Side-chain requirements for a nanobody against a bacterial DUF2185 protein

The target is a bacterial DUF2185 domain-containing protein, and the sequence used here may represent one domain of it.

Target sequence: MKFPFEDAPNMATITCCHVIDREKPILYVSHDADDGMWQFLCGEVHELEDGKIVSLYKIFDMDNTVGALYKMPCGYCAERAAVTEGWTIRKK

The binder is a nanobody (VHH) with the starting sequence: QLQLVESGGGLVQAGGSMRLSCAASGSSSGYIDGWHRQAPGKQRELVAAIVGGTTYYDDSVKGRFTISRDNTKNTVYLQMNSLKVEDTAVYYCARFVPFRDQRNYWGQGTQVTVSS

This is the structural model for those sequences.
Amino acid sequence: MKFPFEDAPNMATITCCHVIDREKPILYVSHDADDGMWQFLCGEVHELEDGKIVSLYKIFDMDNTVGALYKMPCGYCAERAAVTEGWTIRKK
Amino acid sequence: QLQLVESGGGLVQAGGSMRLSCAASGSSSGYIDGWHRQAPGKQRELVAAIVGGTTYYDDSVKGRFTISRDNTKNTVYLQMNSLKVEDTAVYYCARFVPFRDQRNYWGQGTQVTVSS
Repeated sequence: MKFPFEDAPNMATITCCHVIDREKPILYVSHDADDGMWQFLCGEVHELEDGKIVSLYKIFDMDNTVGALYKMPCGYCAERAAVTEGWTIRKK
Repeated sequence: QLQLVESGGGLVQAGGSMRLSCAASGSSSGYIDGWHRQAPGKQRELVAAIVGGTTYYDDSVKGRFTISRDNTKNTVYLQMNSLKVEDTAVYYCARFVPFRDQRNYWGQGTQVTVSS
């Protein structure tokens, strides 16, 4: 599976410990306008201590289905009910 | 109201060291502390951050830069050692609310110029 993002593979992204520890799937993706960074989160309510910073490549390696969002512009987010469902994209 | 003020920038020779400071007003809870930089003609990039109890560093600065926090002074520091010409940039401290309510607060920036 080819890395589809135009962003550098080593670009920093925000995720949560639930995703990194493989306890919960990625259900929410944000491409933030303020800093151009991506976030990849599970569906839980998060506390600050849940936050982790990893490379964009690390996220894609863990779950390549996020690659479908490679063209999602800054200021948008996407949600899905389960890994097997499609993404619903909206402006933030 | 949250305000961020950077200090400590200036001119330094390659191989030298410099410490940047970012003094914050108001409460510090609920934020990720970070330093970004923007070189001429380039996009702003995350250099270092404190996330929960851990630190993050961009690969280009690992082993040379150290981010730290003094809670009693509500101040975040960036210690920069073994500086290279490529480190020349405007450095911004930032506090950001992560996750679904993402929002950044920025300082005005401080110039760091590394001469060979």

Residues are numbered sequentially along each chain, not by an antibody convention. The site on the target includes strands bearing the nonpolar Ala12, Ile14, Leu41 and Ile53, together with Tyr28, Asp32, Gln39, Gly51, Glu79 and Arg90. Loops contribute Asp34, Asp35, His46 and Glu47, and a helix contributes Leu48.

All structures and effects on binding described here come from computational prediction, and none has been measured. Each step makes one mutation in the baseline, the best design up to that point, and is compared with it.

1. The mutation P98F replaces a CDR3 proline that rests against target Leu48. The variant is predicted to bind more weakly and is set aside. Phe98 reaches target Ile14, Leu41, His46, Leu48, Asp50 and Gly51, but the pose shifts, and binder Phe99 loses its backbone hydrogen bond to target Gln39 and its contact with Leu41. The new ring probably competes with its neighbour for the same surface.

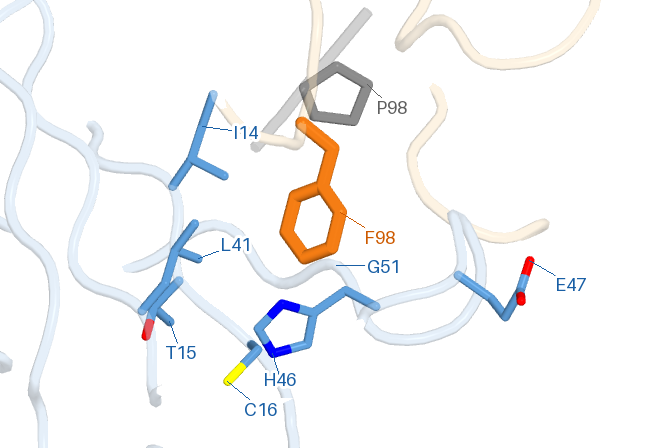
P98F is shown with the old side chain in gray, the new one in orange and target residues, including Ile14, Leu41 and His46, in blue. Here and below, any dashes link polar atoms that lie close in one sampled model; the text counts only contacts that most of the models share.

2. In CDR2, Y56P substitutes proline for a tyrosine lying against target Ala12 and Ile53. The predicted effect is strongly negative, and Tyr56 stays. The complex cannot be modelled with confidence, so no new contacts can be assigned. Loss of the ring's packing and distortion of the backbone are both plausible causes.

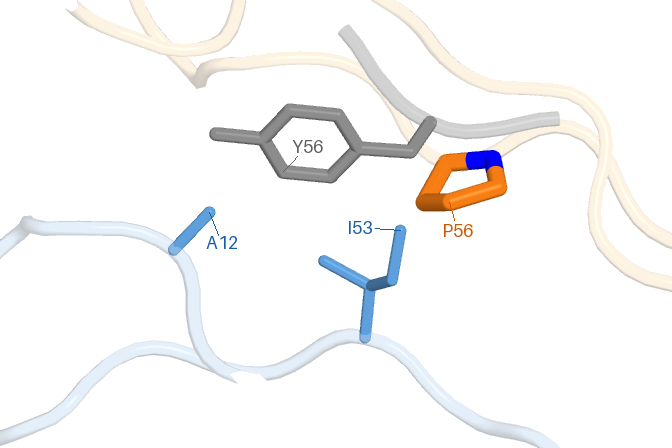
Y56P is shown with target Ala12 and Ile53.

3. N104L alters a CDR3 asparagine that touches target Asp34, forms a backbone hydrogen bond to it, and also hydrogen-bonds to Asp35. The calculation disfavors the mutation, leaving the baseline unchanged. Leu104 lies against target Asp35 with neither bond, and binder Ile32 leaves target Leu48. The loss of one or both bonds may account for the cost.

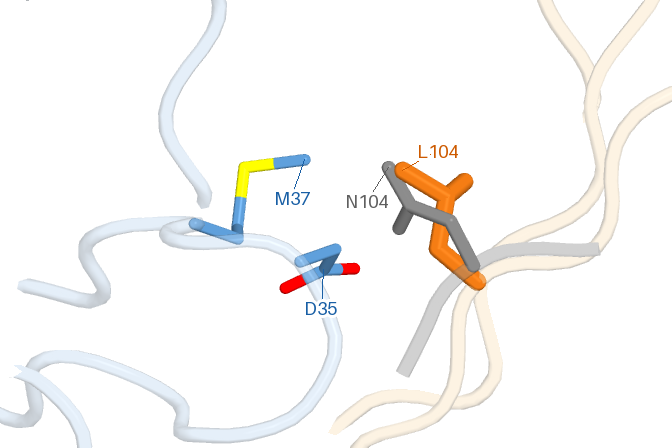
N104L is shown near target Asp35 and Met37, with the old binder laid onto the new pose.

4. Binder Gln102, in CDR3, contacts target Asp32, and Q102E converts its amide to a carboxylate. This variant is predicted to bind much more weakly and is dropped. No reliable pose emerges, but repulsion is a likely explanation, since the mutation would put a negative charge near target Asp32, Asp34 and Asp35.

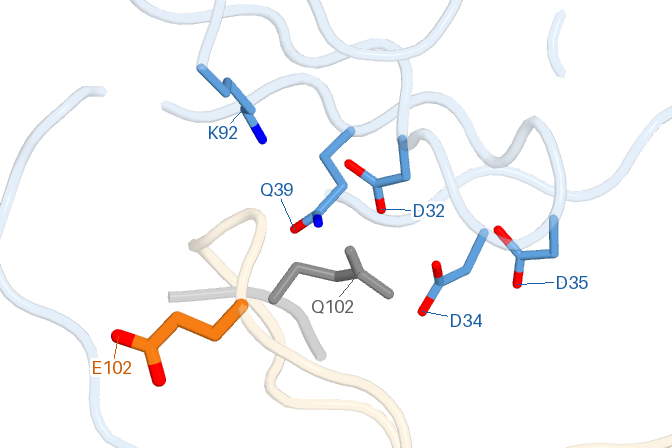
Q102E is shown with target Asp32, Asp34, Asp35, Gln39 and Lys92.

5. V51A shortens a CDR2 valine that sits on target Gly51 and Ile53. It is predicted to weaken binding and is not retained. Ala51 only grazes target Gly51 and Lys52, the binder shifts, and its Tyr56 loses contact with target Ile53. The valine's branched side chain appears to help seat CDR2 on this strand.

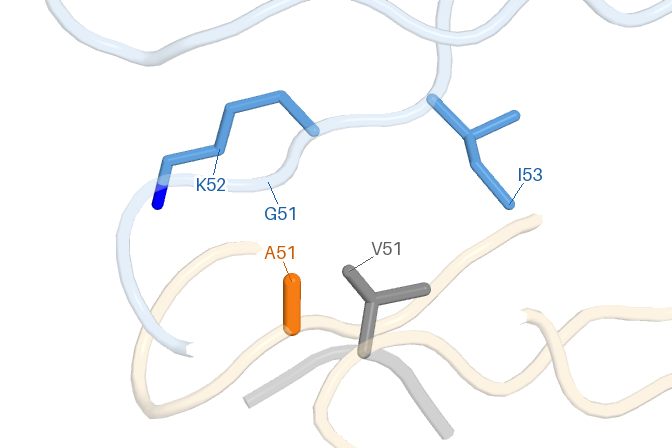
V51A is shown beside target Gly51, Lys52 and Ile53.

6. V51S exchanges the same valine, with its contacts to target Gly51 and Ile53, for a small polar residue. The predicted effect is negative, so Val51 remains. Ser51 hydrogen-bonds to the backbone of target Gly51 and touches Ile53, yet the pose moves. Binder Tyr56 leaves target Ile53, and binder Asn104 loses its backbone bond to target Asp34. Together with step 5, this suggests that nonpolar bulk matters more here than an added hydrogen bond.

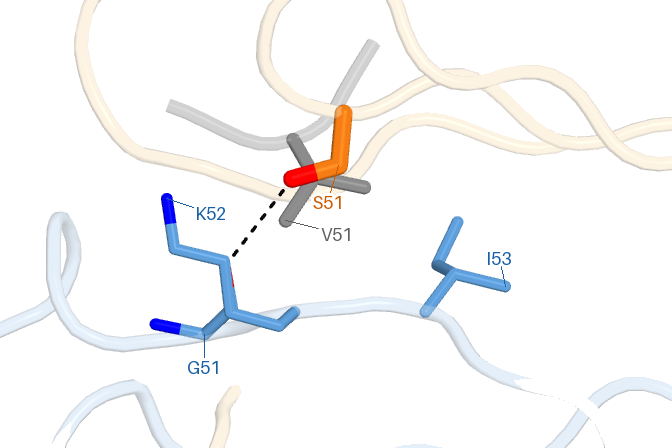
Target Gly51, Lys52 and Ile53 are drawn around V51S.

7. In CDR1, G30N adds a side chain to a glycine that only brushes target Leu48. Predicted binding is essentially unchanged, and the baseline keeps glycine. Asn30 makes the same marginal contact, as might be expected at the edge of an interface.

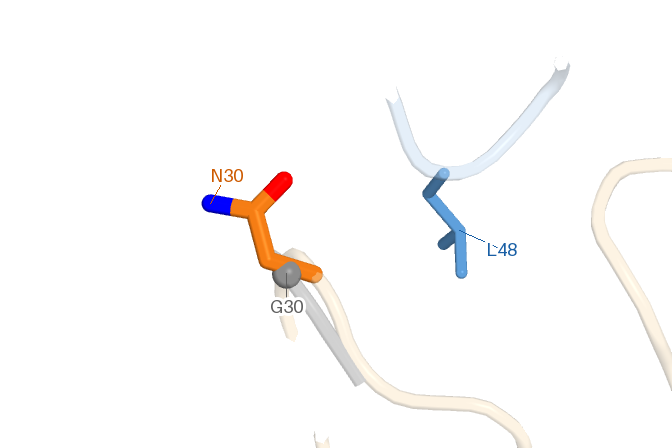
G30N is shown with target Leu48.

8. R100K changes a CDR3 arginine that lies against target Tyr28 and forms a salt bridge with Glu79, close to the like charge of target Arg90. The mutation is disfavored by the calculation and is discarded. Lys100 preserves the packing and the salt bridge and avoids the close approach to Arg90, so the contacts do not explain the result.

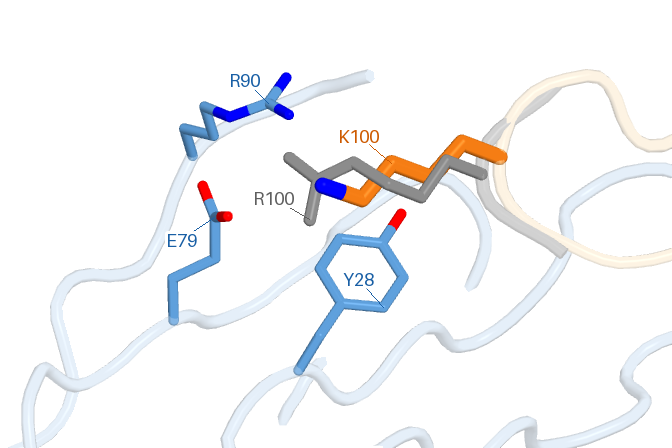
R100K is shown among target Tyr28, Glu79 and Arg90.

9. F96K places lysine at a CDR3 position where phenylalanine contacts target Ile14. The variant is predicted to bind more tightly and becomes the baseline. Lys96 still touches target Ile14 and adds salt bridges to Asp32 and Asp35, while binder Ile32 moves from target Leu48 to Ile14. Lysine probably suits this boundary between nonpolar and acidic surfaces because its methylene groups can pack while its amino group pairs with the carboxylates.

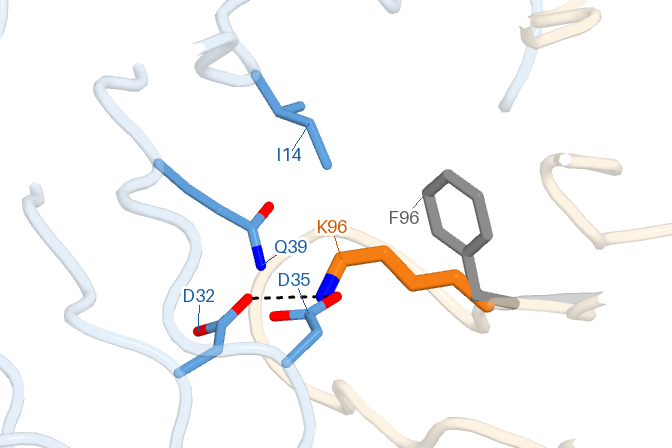
F96K is shown with target Ile14, Asp32, Asp35 and Gln39.

10. F99L removes the ring from a CDR3 residue that contacts target Leu41, His46, Glu47, Leu48 and Gly51 and makes a backbone hydrogen bond to Gln39. The mutation is predicted to weaken binding, and Phe99 is kept. In a shifted pose, Leu99 touches only target His46 and Leu48, and binder Asn104 loses its hydrogen bonds to target Asp34 and Asp35. Leucine seems unable to cover the surface that the ring spans.

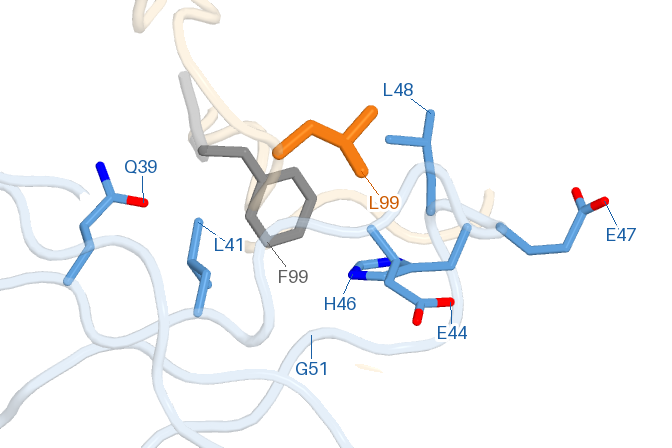
F99L is shown with target residues including Gln39, Leu41, His46 and Leu48.

11. Y56W enlarges the CDR2 aromatic residue that covers target Ala12 and Ile53. The calculation disfavors it, and the baseline stands. Trp56 touches the same residues, so the contacts offer no clear reason, although tyrosine's size or hydroxyl group may suit the position better.

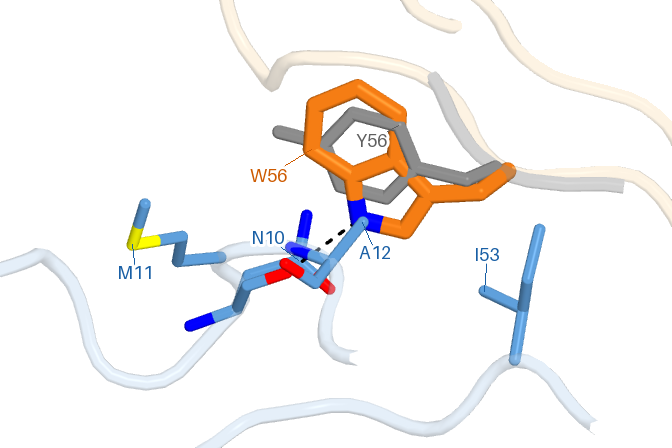
Y56W is shown near target Asn10, Met11, Ala12 and Ile53, with the old binder superimposed on the new pose.

12. K96N puts a short, neutral amide in place of the lysine that touches target Ile14 and pairs with Asp32 and Asp35. The variant is predicted to bind far more weakly, so Lys96 is retained. Asn96 forms no salt bridges and scarcely reaches Ile14. The residues compared at this position suggest that both packing and charge count: phenylalanine offers the first, lysine both and asparagine neither.

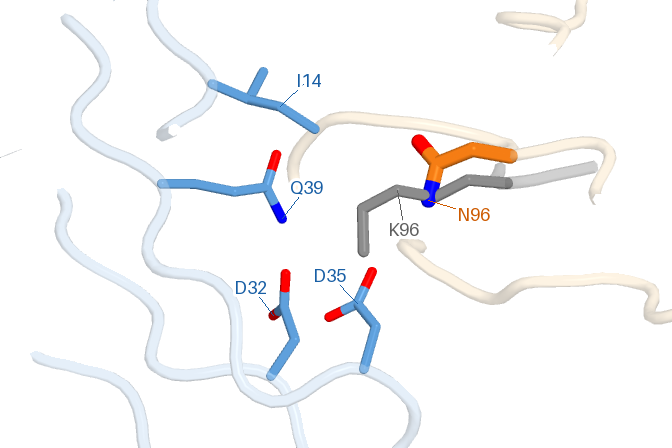
Target Ile14, Asp32, Asp35 and Gln39 are drawn around K96N.

13. Q102P introduces proline where the CDR3 glutamine meets target Asp32. The predicted effect is positive, and the mutation joins F96K in the baseline. Pro102 maintains the Asp32 contact, and binder Arg100 gains a backbone hydrogen bond to target Lys92. Proline may hold the loop in a suitable shape, without the negative charge that glutamate brings in step 4.

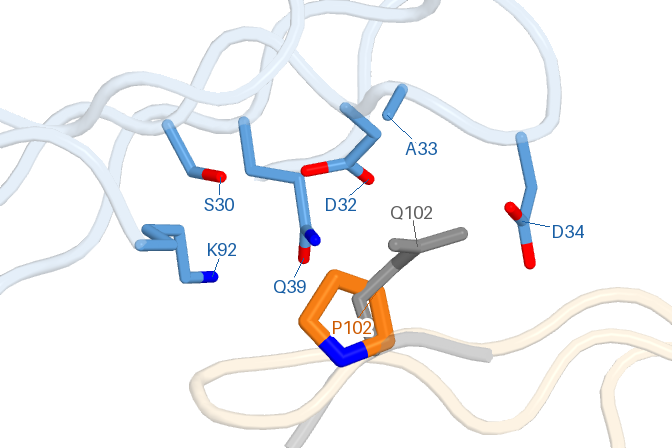
Q102P is shown with target residues including Asp32, Asp34 and Lys92.

14. P98V replaces the proline next to target Leu48 with a small branched residue. It is strongly disfavored by the calculation and is not carried forward. Val98 contacts target Ile14 instead of Leu48, and the binder's framework Leu46 loses contact with target Ile53. Since phenylalanine is also disfavored here, proline's backbone constraint may matter more than nonpolar surface.

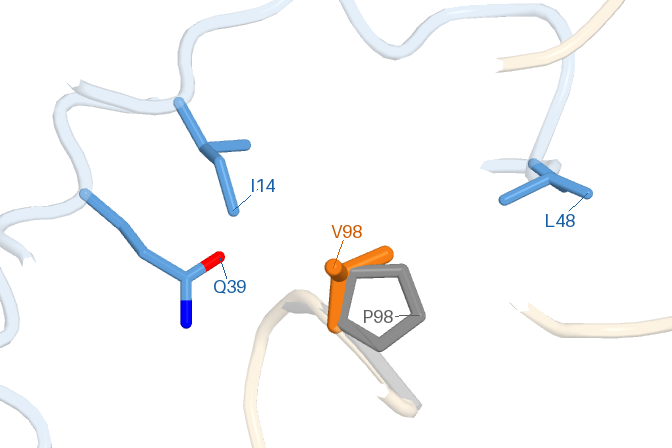
P98V is shown with target Ile14, Gln39 and Leu48.

15. N104V changes the asparagine that now lies against both target Asp34 and Asp35, with a backbone hydrogen bond to the former and a side-chain bond to the latter. The predicted effect is about neutral, and Asn104 stays. Val104 keeps the packing and the backbone bond, giving up only the bond to Asp35. Leucine loses the backbone bond as well in step 3, which suggests that the hold on Asp34 matters more, although the baselines differ.

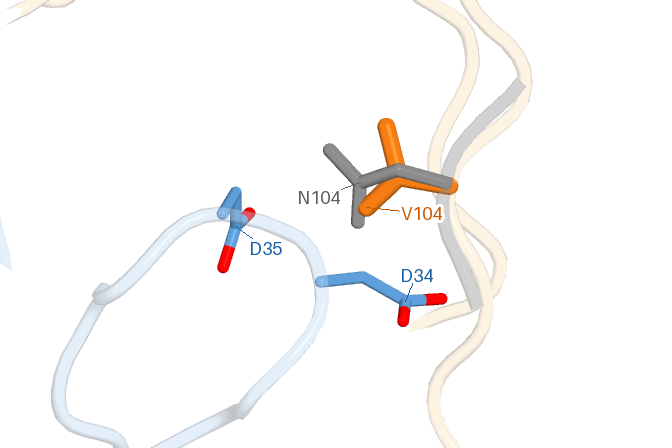
N104V is shown beside target Asp34 and Asp35.

16. P98S substitutes a small, flexible, polar residue for the proline that contacts target Leu48. The mutation is predicted to weaken binding greatly and is rejected. Ser98 has no consistent contact with the target. Binder Leu46 separates from target Ala12 and Ile53, and new contacts from binder Tyr31 to target Gln39 and Leu48 evidently do not compensate. These wider changes again suggest that Pro98 organizes CDR3.

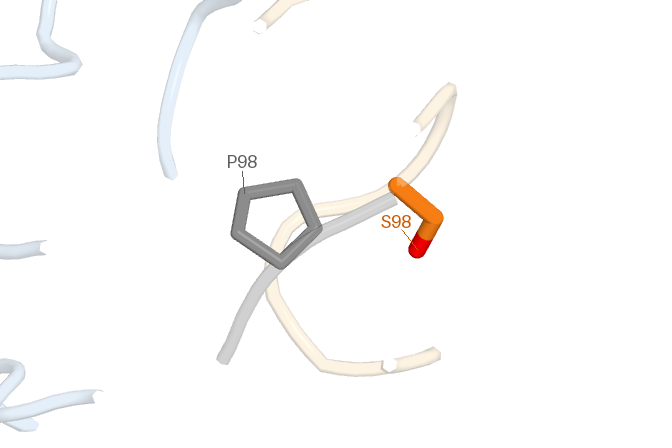
P98S is shown with the old binder laid onto the new pose and no target residue close enough to draw.

17. F99L is now made in the baseline containing Pro102, where Phe99 still contacts target Leu41, His46, Glu47, Leu48 and Gly51 and bonds through its backbone to Gln39. The predicted effect is strongly negative, and phenylalanine remains. Leu99 keeps the backbone bond and touches target Leu41, His46 and Leu48, but not Glu47 or Gly51. Binder Leu46 also loses target Ala12 and Ile53, despite new hydrogen bonds elsewhere. As in step 10, the ring's full coverage appears to support the rest of the interface.

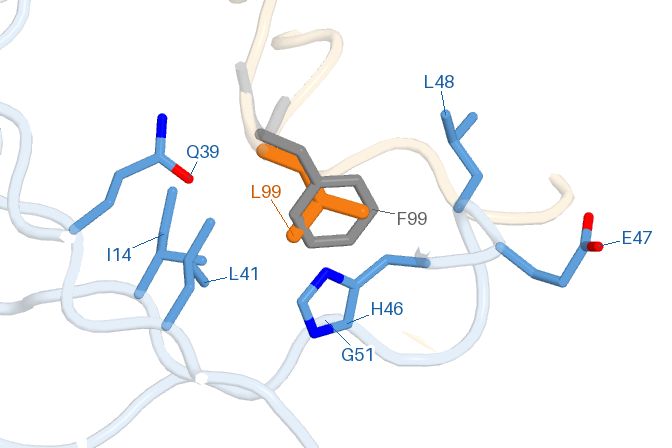
F99L is shown with target residues including Gln39, Leu41, His46, Glu47 and Gly51.

The best design is the baseline established in step 13, which carries F96K and Q102P. It is predicted to bind much more tightly than the starting nanobody, and its interface is modelled with confidence.

Final sequence: QLQLVESGGGLVQAGGSMRLSCAASGSSSGYIDGWHRQAPGKQRELVAAIVGGTTYYDDSVKGRFTISRDNTKNTVYLQMNSLKVEDTAVYYCARKVPFRDPRNYWGQGTQVTVSS

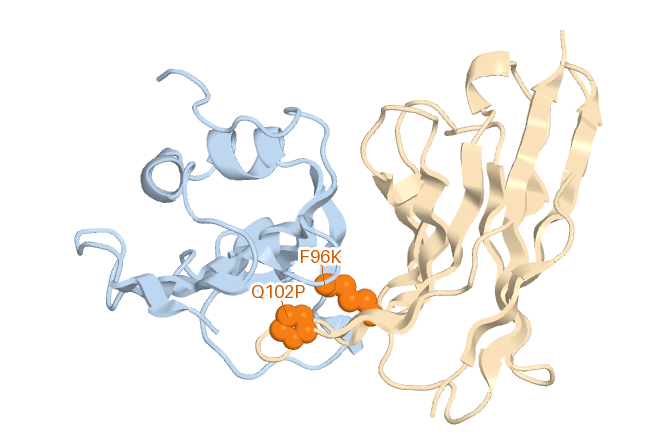
The whole final complex is shown with the target in pale blue, the binder in pale orange and the side chains introduced by F96K and Q102P as orange spheres.

The predictions favor a binder whose CDR3 complements both the acidic and the nonpolar parts of this site. Binder position 96 is best served by a long, positive side chain such as lysine, which reaches across target Ile14 to Asp32 and Asp35. Phenylalanine is preferred at 99, against target Leu41, His46 and Leu48, and arginine at 100, beside target Tyr28 and Glu79. Prolines are favored at 98 and 102, probably for loop shape. Position 104 accepts asparagine or valine, both of which preserve the backbone bond to target Asp34.

Outside CDR3, the predictions favor keeping binder Val51 and Tyr56 on the surface around target Ile53. Binder Ile32, Leu46 and Trp106 also contact the target, but their preferences are untested. The calculation argues against a negative charge at binder position 102, a short neutral residue at 96, smaller side chains at 51 or 99, leucine at 104, proline or tryptophan at 56, and replacement of Pro98. Extra contacts bring no predicted benefit in these steps when they come with a shift in the binder's pose.